# Fitting a minibinder to ribosomal protein L25

How can a small helical protein grip a surface where greasy side chains lie among charges and exposed backbone groups? It has to cover the nonpolar parts without stripping water from polar groups that find no new partner. That is the problem posed by this site on 50S ribosomal protein L25 from Pirellulaceae.

Target sequence: MAETLKATKREKTGKIANRNLRRDGKIPAVLYGDGKDVVHLELCAEQFDSIVRHGVKNITLEGDVSESVVMREVQWDTFGTEVLHVDFFRAGK

Starting minibinder, 71 residues: SEEMMLNIGLAEGEALYKELKREYKEPTLMQTYALIEMKIKMAKKAGVREKRRLLRRIIFKLQVVRILTQQ

Predicted complex (target, then binder):
């Protein structure tokens, strides 16, 4: 099974925009590394949850971007139970 | 009785443990310890639905930590 994650580019950023994304079942994210431009993304939360449950380190983003990445950092809410934001790092593999 | 509530909690904890074991591939040792500890806590107290939700989020977080620290 491919370990792919649909990612859509987004223009609105910041606390309010990110809260609205999460309400809609999305997770705000950013893609960087390999000396290339930073890309702001939104992810399907259900698909992200499945990838985490499967323990997959190498993720293929698809949709508005097409890149091999690894999860580099996750921001958690105050209670430490919900994902607020995800950093992806370009893996090149 | 307290013994009856304990037995009910253990059964519900075991069911949740089996459910999570099916959902997660290769659970880590830390996830296993968290599941065992929560089974014990669920056996001791009412509020199983809220504890199930919390346990699922704890296990998810431990998996994220595993991914972030894996080579």
């Amino acid at each position: 099974m491919a370990e792919t994650l649909k990612a859509t580019k987004r223009e609105k950023t910041g606390k309010i925009a990110n809260r609205n994304l999460r309400r809609d079942g999305k997770i705000p994210a950013v893609l960087y590394g390999d000396g290339k431009d930073v890309v702001h993304l939104e992810l399907c939360a259900e698909q992200f949850d499945s990838i985490v449950r499967h323990g997959v380190k190498n993720i293929t983003l698809e949709g508005d971007v097409s890149e091999s990445v690894v999860m580099r950092e996750v921001q958690w809410d105050t209670f430490g139970t919900e994902v607020l934001h995800v950093d992806f790092f370009r893996a090149g593999k | 009785s307290e013994e009856m509530m304990l037995n009910i909690g253990l059964a519900e904890g075991e069911a949740l443990y089996k459910e999570l074991k099916r959902e997660y591939k290769e659970p880590t040792l830390m996830q296993t310890y968290a599941l065992i500890e929560m089974k014990i806590k669920m056996a001791k107290k009412a509020g199983v639905r809220e504890k199930r939700r919390l346990l699922r989020r704890i296990i998810f977080k431990l998996q994220v930590v595993r991914i972030l620290t894996q080579q």

All structures and effects on binding here are computed, not measured, and reflect how a predictive model judges the interface. Each round makes one change to the binder and compares it with the parent sequence, the best design so far.

## Helix 3 and the binder's loops

Round 1. What does R66M, which removes a charge from helix 3, do?

Result: The variant ranks far lower and is set aside. Binder Arg66 has no steady target contact, yet with methionine the binder cannot be placed reliably. The contacts do not explain this.

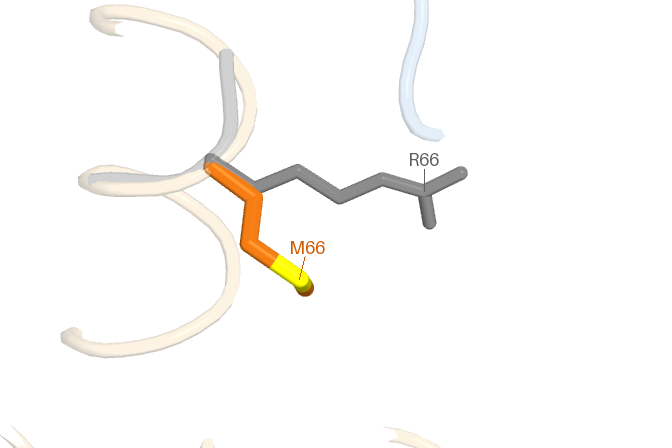
R66M, with no target residue near enough to draw; close-ups show the old side chain in gray, the new in orange and any target residues in blue. These views use one predicted model apiece and draw its polar contacts as dashes; the text follows the consensus of the predictions, so the two can differ.

Round 2. Does shortening the binder's terminal side chain with Q71N matter?

Result: The change is predicted to destabilize the complex, so glutamine stays. Both amides only graze target Lys57, which leaves the cause unclear.

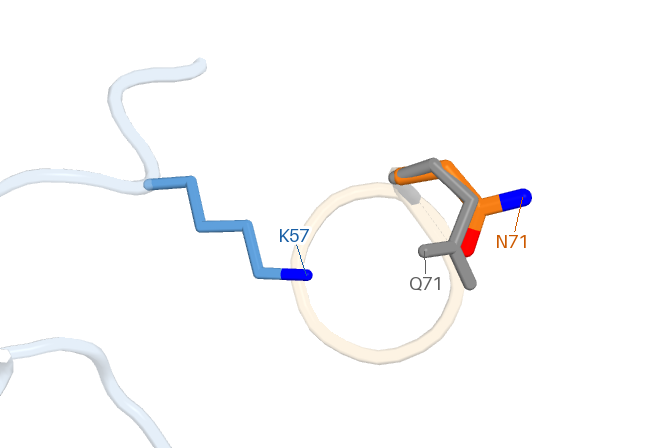
Q71N beside target Lys57.

Round 3. How does I67R, on helix 3, fare?

Result: It ranks far below the parent sequence. Binder Ile67 rests on target Val52 and Gly55, whereas the arginine variant has no dependable placement. A long, charged side chain probably suits this nonpolar spot poorly.

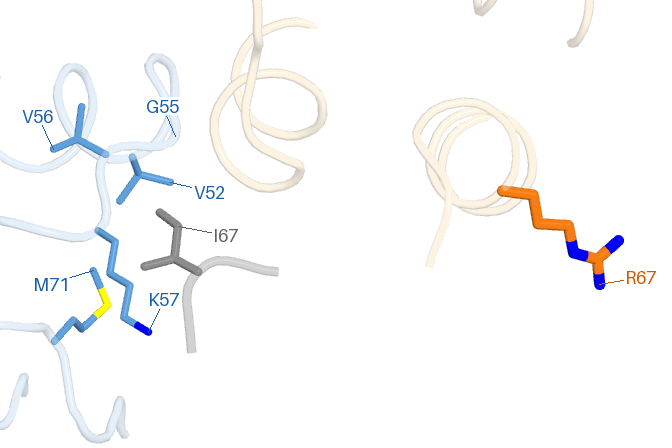
I67R laid onto the parent's pose, with target Val52, Gly55, Val56, Lys57 and Met71.

Round 4. What follows when K61V puts a short, branched side chain on helix 3?

Result: Strong destabilization is predicted. Binder Lys61 lies against target Trp76 and Gly80 and hydrogen-bonds to the Gly80 backbone. With valine the docking becomes uncertain, plausibly because its side chain has neither the reach nor a donor group.

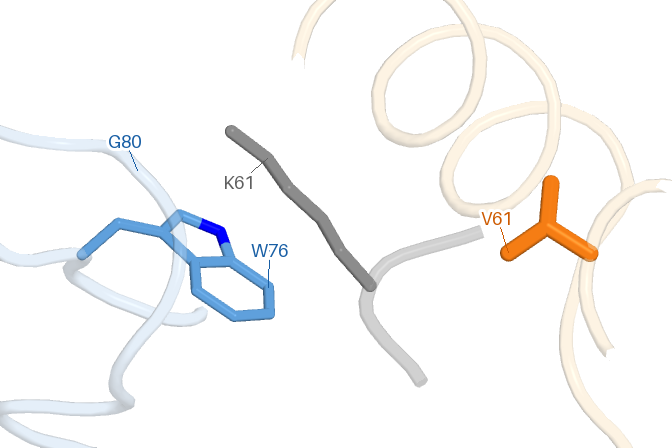
K61V laid onto the parent's pose, with target Trp76 and Gly80.

Round 5. What comes of K25R, which keeps the positive charge in a binder loop?

Result: The ranking is essentially unchanged, and lysine stays. Both residues touch target His54 and share a backbone hydrogen bond with target Arg53. Arginine adds a salt bridge to target Glu3 and a hydrogen bond to His54, while binder Phe60 loses contact with target Phe48. Extra polar contacts need not bring a net gain.

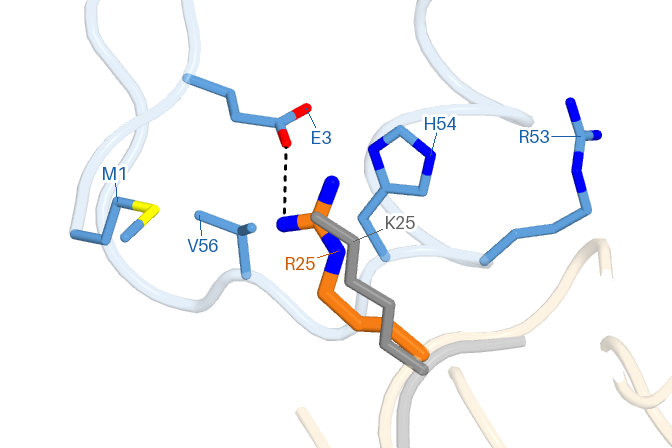
K25R with target Glu3, Arg53 and His54 among its neighbours.

Round 6. How does the complex respond to F60T on helix 3?

Result: The design ranks much lower. Binder Phe60 spreads across target Phe48, Asp49 and Val52, and no clear binding mode emerges with threonine, which is probably too small and polar to cover that surface.

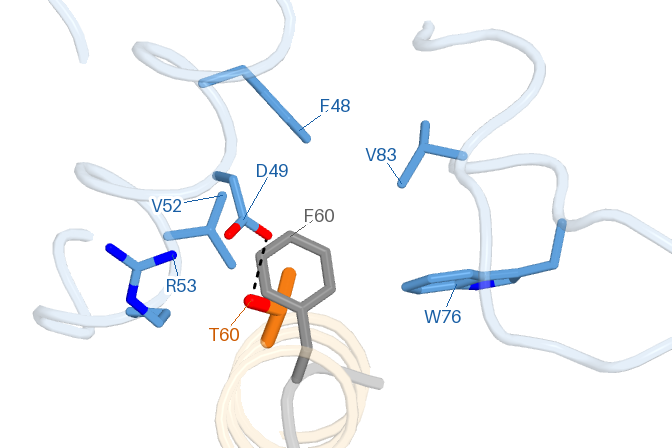
F60T with target Phe48, Asp49, Val52, Arg53, Trp76 and Val83.

Round 7. What about L54N, earlier on the same helix?

Result: It is predicted to destabilize the complex greatly, so the starting design remains the parent sequence. Binder Leu54 makes no lasting target contact, but asparagine leaves the binder's position unresolved. An effect on the binder's own fold is possible, since asparagine favors helices less than leucine does.

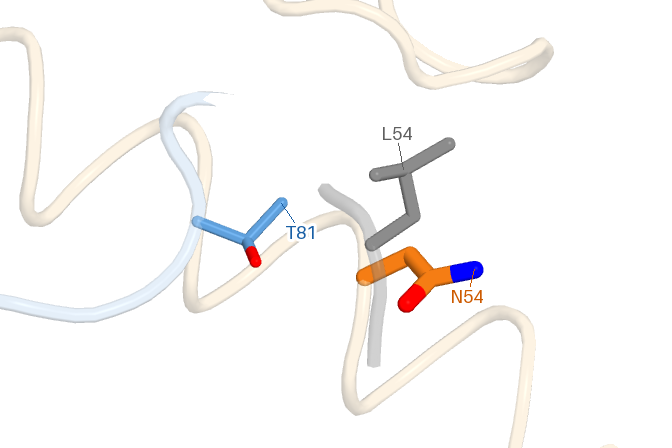
L54N near target Thr81.

## Away from the contact surface

Round 8. What happens when E19R reverses a charge on helix 1?

Result: The variant ranks higher and becomes the parent sequence. Neither residue steadily touches the target, but the pose shifts. Binder Thr28 now meets target Glu73, and binder Gln31 lies against target Trp76 and hydrogen-bonds to its backbone. Binder Tyr24 and Lys25 give up their contacts with target Arg53 and His54. The effect appears indirect, by a route the contacts do not reveal.

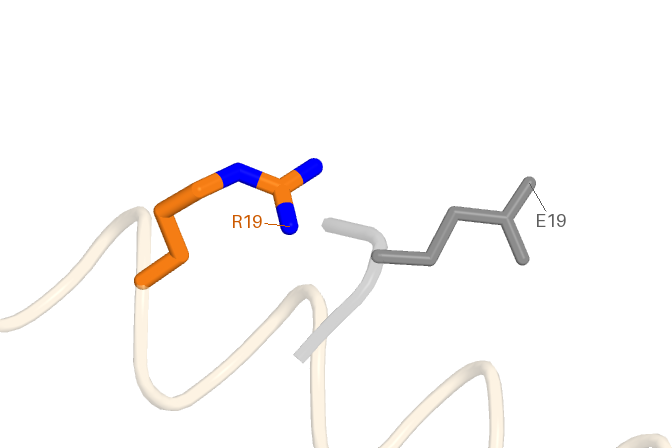
E19R with the old binder laid onto the new pose and no target residue near enough to draw.

Round 9. How does R66M fare with Arg19 now in the binder?

Result: This time it is predicted to stabilize the complex, and it is carried forward. Position 66 has no steady target contact before or after. Binder Gln63 loses its hydrogen bond to the target's Arg53 backbone, and binder Gln70 leaves target Lys57, neither of which explains the gain. Set beside round 1, this shows that one change can have opposite predicted effects in different parent sequences.

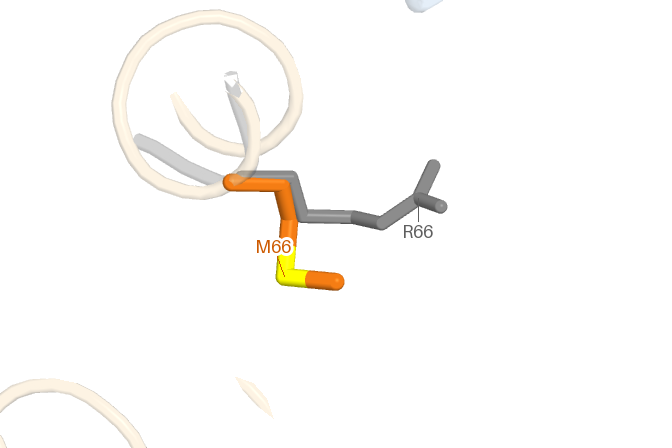
R66M, with no target residue within drawing range.

## Helix 2 and the target's Trp76 to Gly80 segment

Round 10. What does trimming a helix 2 side chain with K39A do?

Result: The design falls far in rank. Binder Lys39 hydrogen-bonds to the backbone of target Phe79 and touches target Gly80, while alanine holds neither contact. Binder Gln31, Leu35 and Gln63 also lose their packing against target Trp76, Phe79 and Val52, respectively, suggesting a wider loosening.

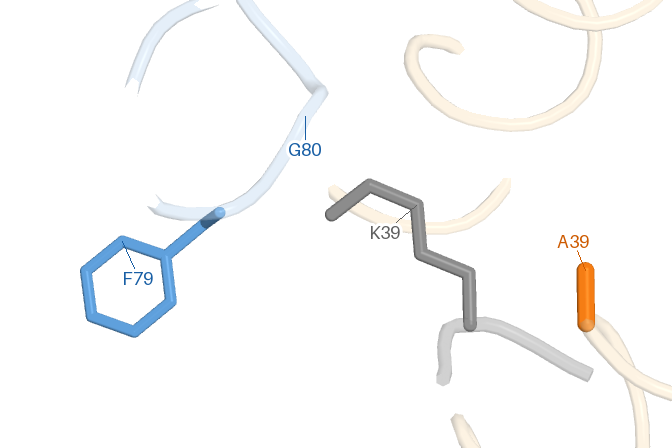
K39A with target Phe79 and Gly80.

Round 11. Does trading a hydroxyl for more hydrocarbon with T32I make a difference?

Result: A large destabilization is predicted. Binder Thr32 both touches and hydrogen-bonds to target Trp76, and the isoleucine variant finds no convincing fit. The missing hydroxyl, the added bulk or both may be responsible.

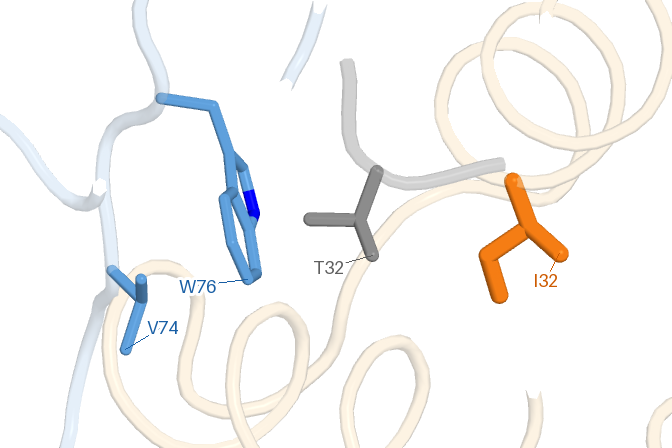
T32I laid onto the parent's pose, with target Val74 and Trp76.

Round 12. Where does L35T, one turn along, rank?

Result: It ranks lower, and leucine stays. Binder Leu35 spans target Trp76, Phe79 and Gly80, but threonine reaches only Gly80. Losing nonpolar contact with the aromatic residues is the likely cost.

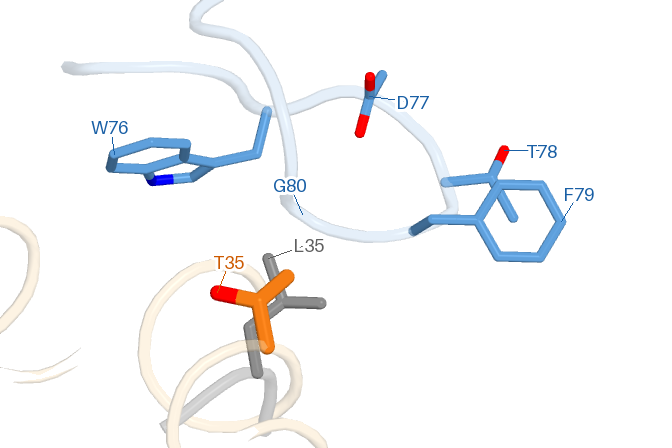
L35T beside the target segment from Trp76 to Gly80.

## Along helix 3

Round 13. What is the effect of F60L, which swaps an aromatic side chain for an aliphatic one?

Result: The change is predicted to destabilize the complex. In the current pose, binder Phe60 covers target Asp49, Val52, Arg53 and Trp76, while leucine keeps only Val52. Binder Thr32 also stops packing against Trp76, although binder Gln63 regains its bond to the Arg53 backbone. Together with F60T, this suggests that the ring's breadth matters as well as its nonpolar character.

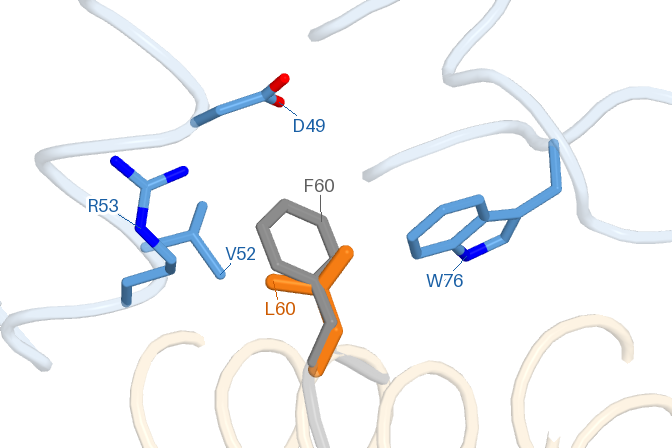
F60L with target Asp49, Val52, Arg53 and Trp76.

Round 14. How does R49K, an exchange of one basic residue for another, compare?

Result: It ranks about level with the parent sequence, which is retained. Neither side chain engages the target steadily, and keeping the charge probably disturbs little.

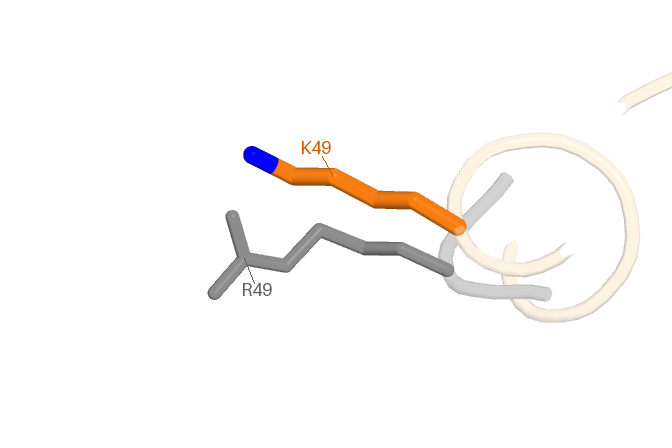
R49K, with no target residue close enough to show.

Round 15. What does I67Y do by introducing an aromatic ring?

Result: This variant ranks far lower. Binder Ile67 now nestles against target Val52, Gly55 and Met71, and tyrosine leaves the modelled arrangement in doubt. Since arginine also fares badly here, the site seems to prefer a compact, nonpolar side chain.

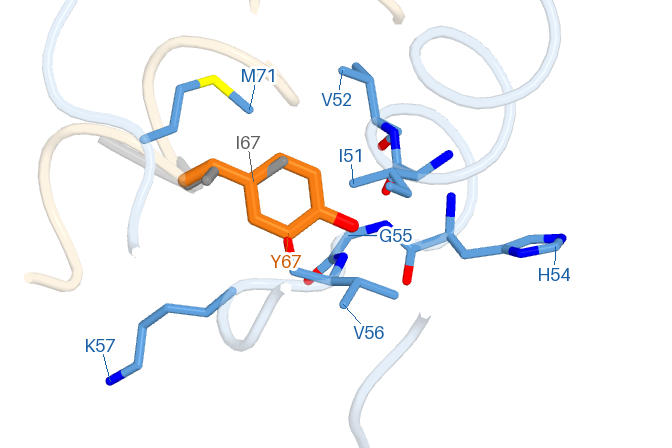
I67Y laid onto the parent's pose, with target residues including Val52, Gly55 and Met71.

## The target loop at Phe79

Round 16. What happens when K39H brings an imidazole ring to helix 2?

Result: The change is predicted to stabilize the complex and is kept. Binder Lys39 bonds to the backbone of target Phe79 and lies against target Gly80, whereas histidine only brushes both. That hydrogen bond therefore seems dispensable. Histidine may supply bulk that alanine lacks, but the contacts do not explain its advantage over lysine.

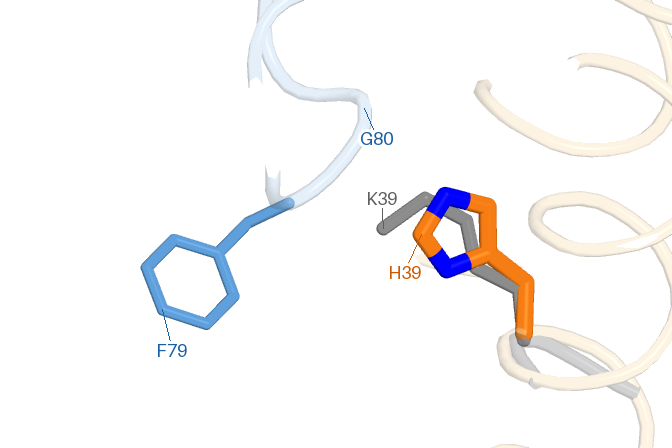
K39H with target Phe79 and Gly80.

## What this target wants from a binder

The best design overall carries E19R, K39H and R66M. It ranks far higher than the start, and its interface is predicted with confidence.

Final sequence: SEEMMLNIGLAEGEALYKRLKREYKEPTLMQTYALIEMHIKMAKKAGVREKRRLLRRIIFKLQVVMILTQQ

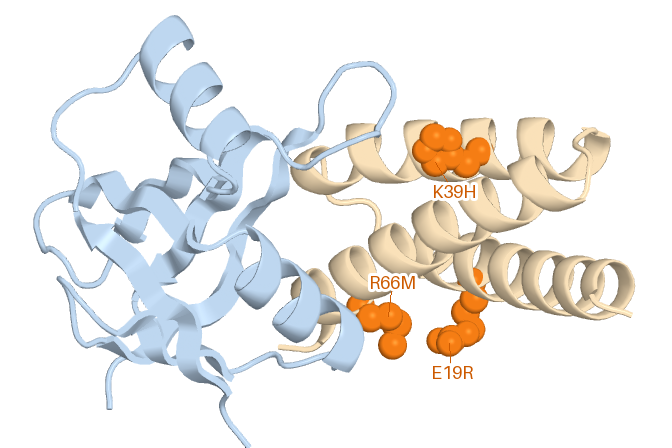
The final complex, with the target pale blue, the binder pale orange and side chains that differ from the start as orange spheres.

The predictions favor two binder helices meeting around target Trp76. On helix 3, they favor a broad aromatic ring at position 60, a lysine at 61 that reaches the target's Gly80 backbone, and a compact nonpolar residue at 67. Binder Val64 and Leu68 extend this face, though no round tests them.

On helix 2, they favor a small hydrogen-bonding side chain at 32, a leucine at 35 that spans target Trp76 and Phe79, and histidine over lysine at 39. Away from the contacts, they favor keeping binder Leu54 and using Arg19, with Met66 ranking higher only once Arg19 is present.

The changes they disfavor are smaller side chains at binder positions 35, 60 and 61, alanine at 39, isoleucine at 32, asparagine at 54 or 71, and a bulky or charged residue at 67.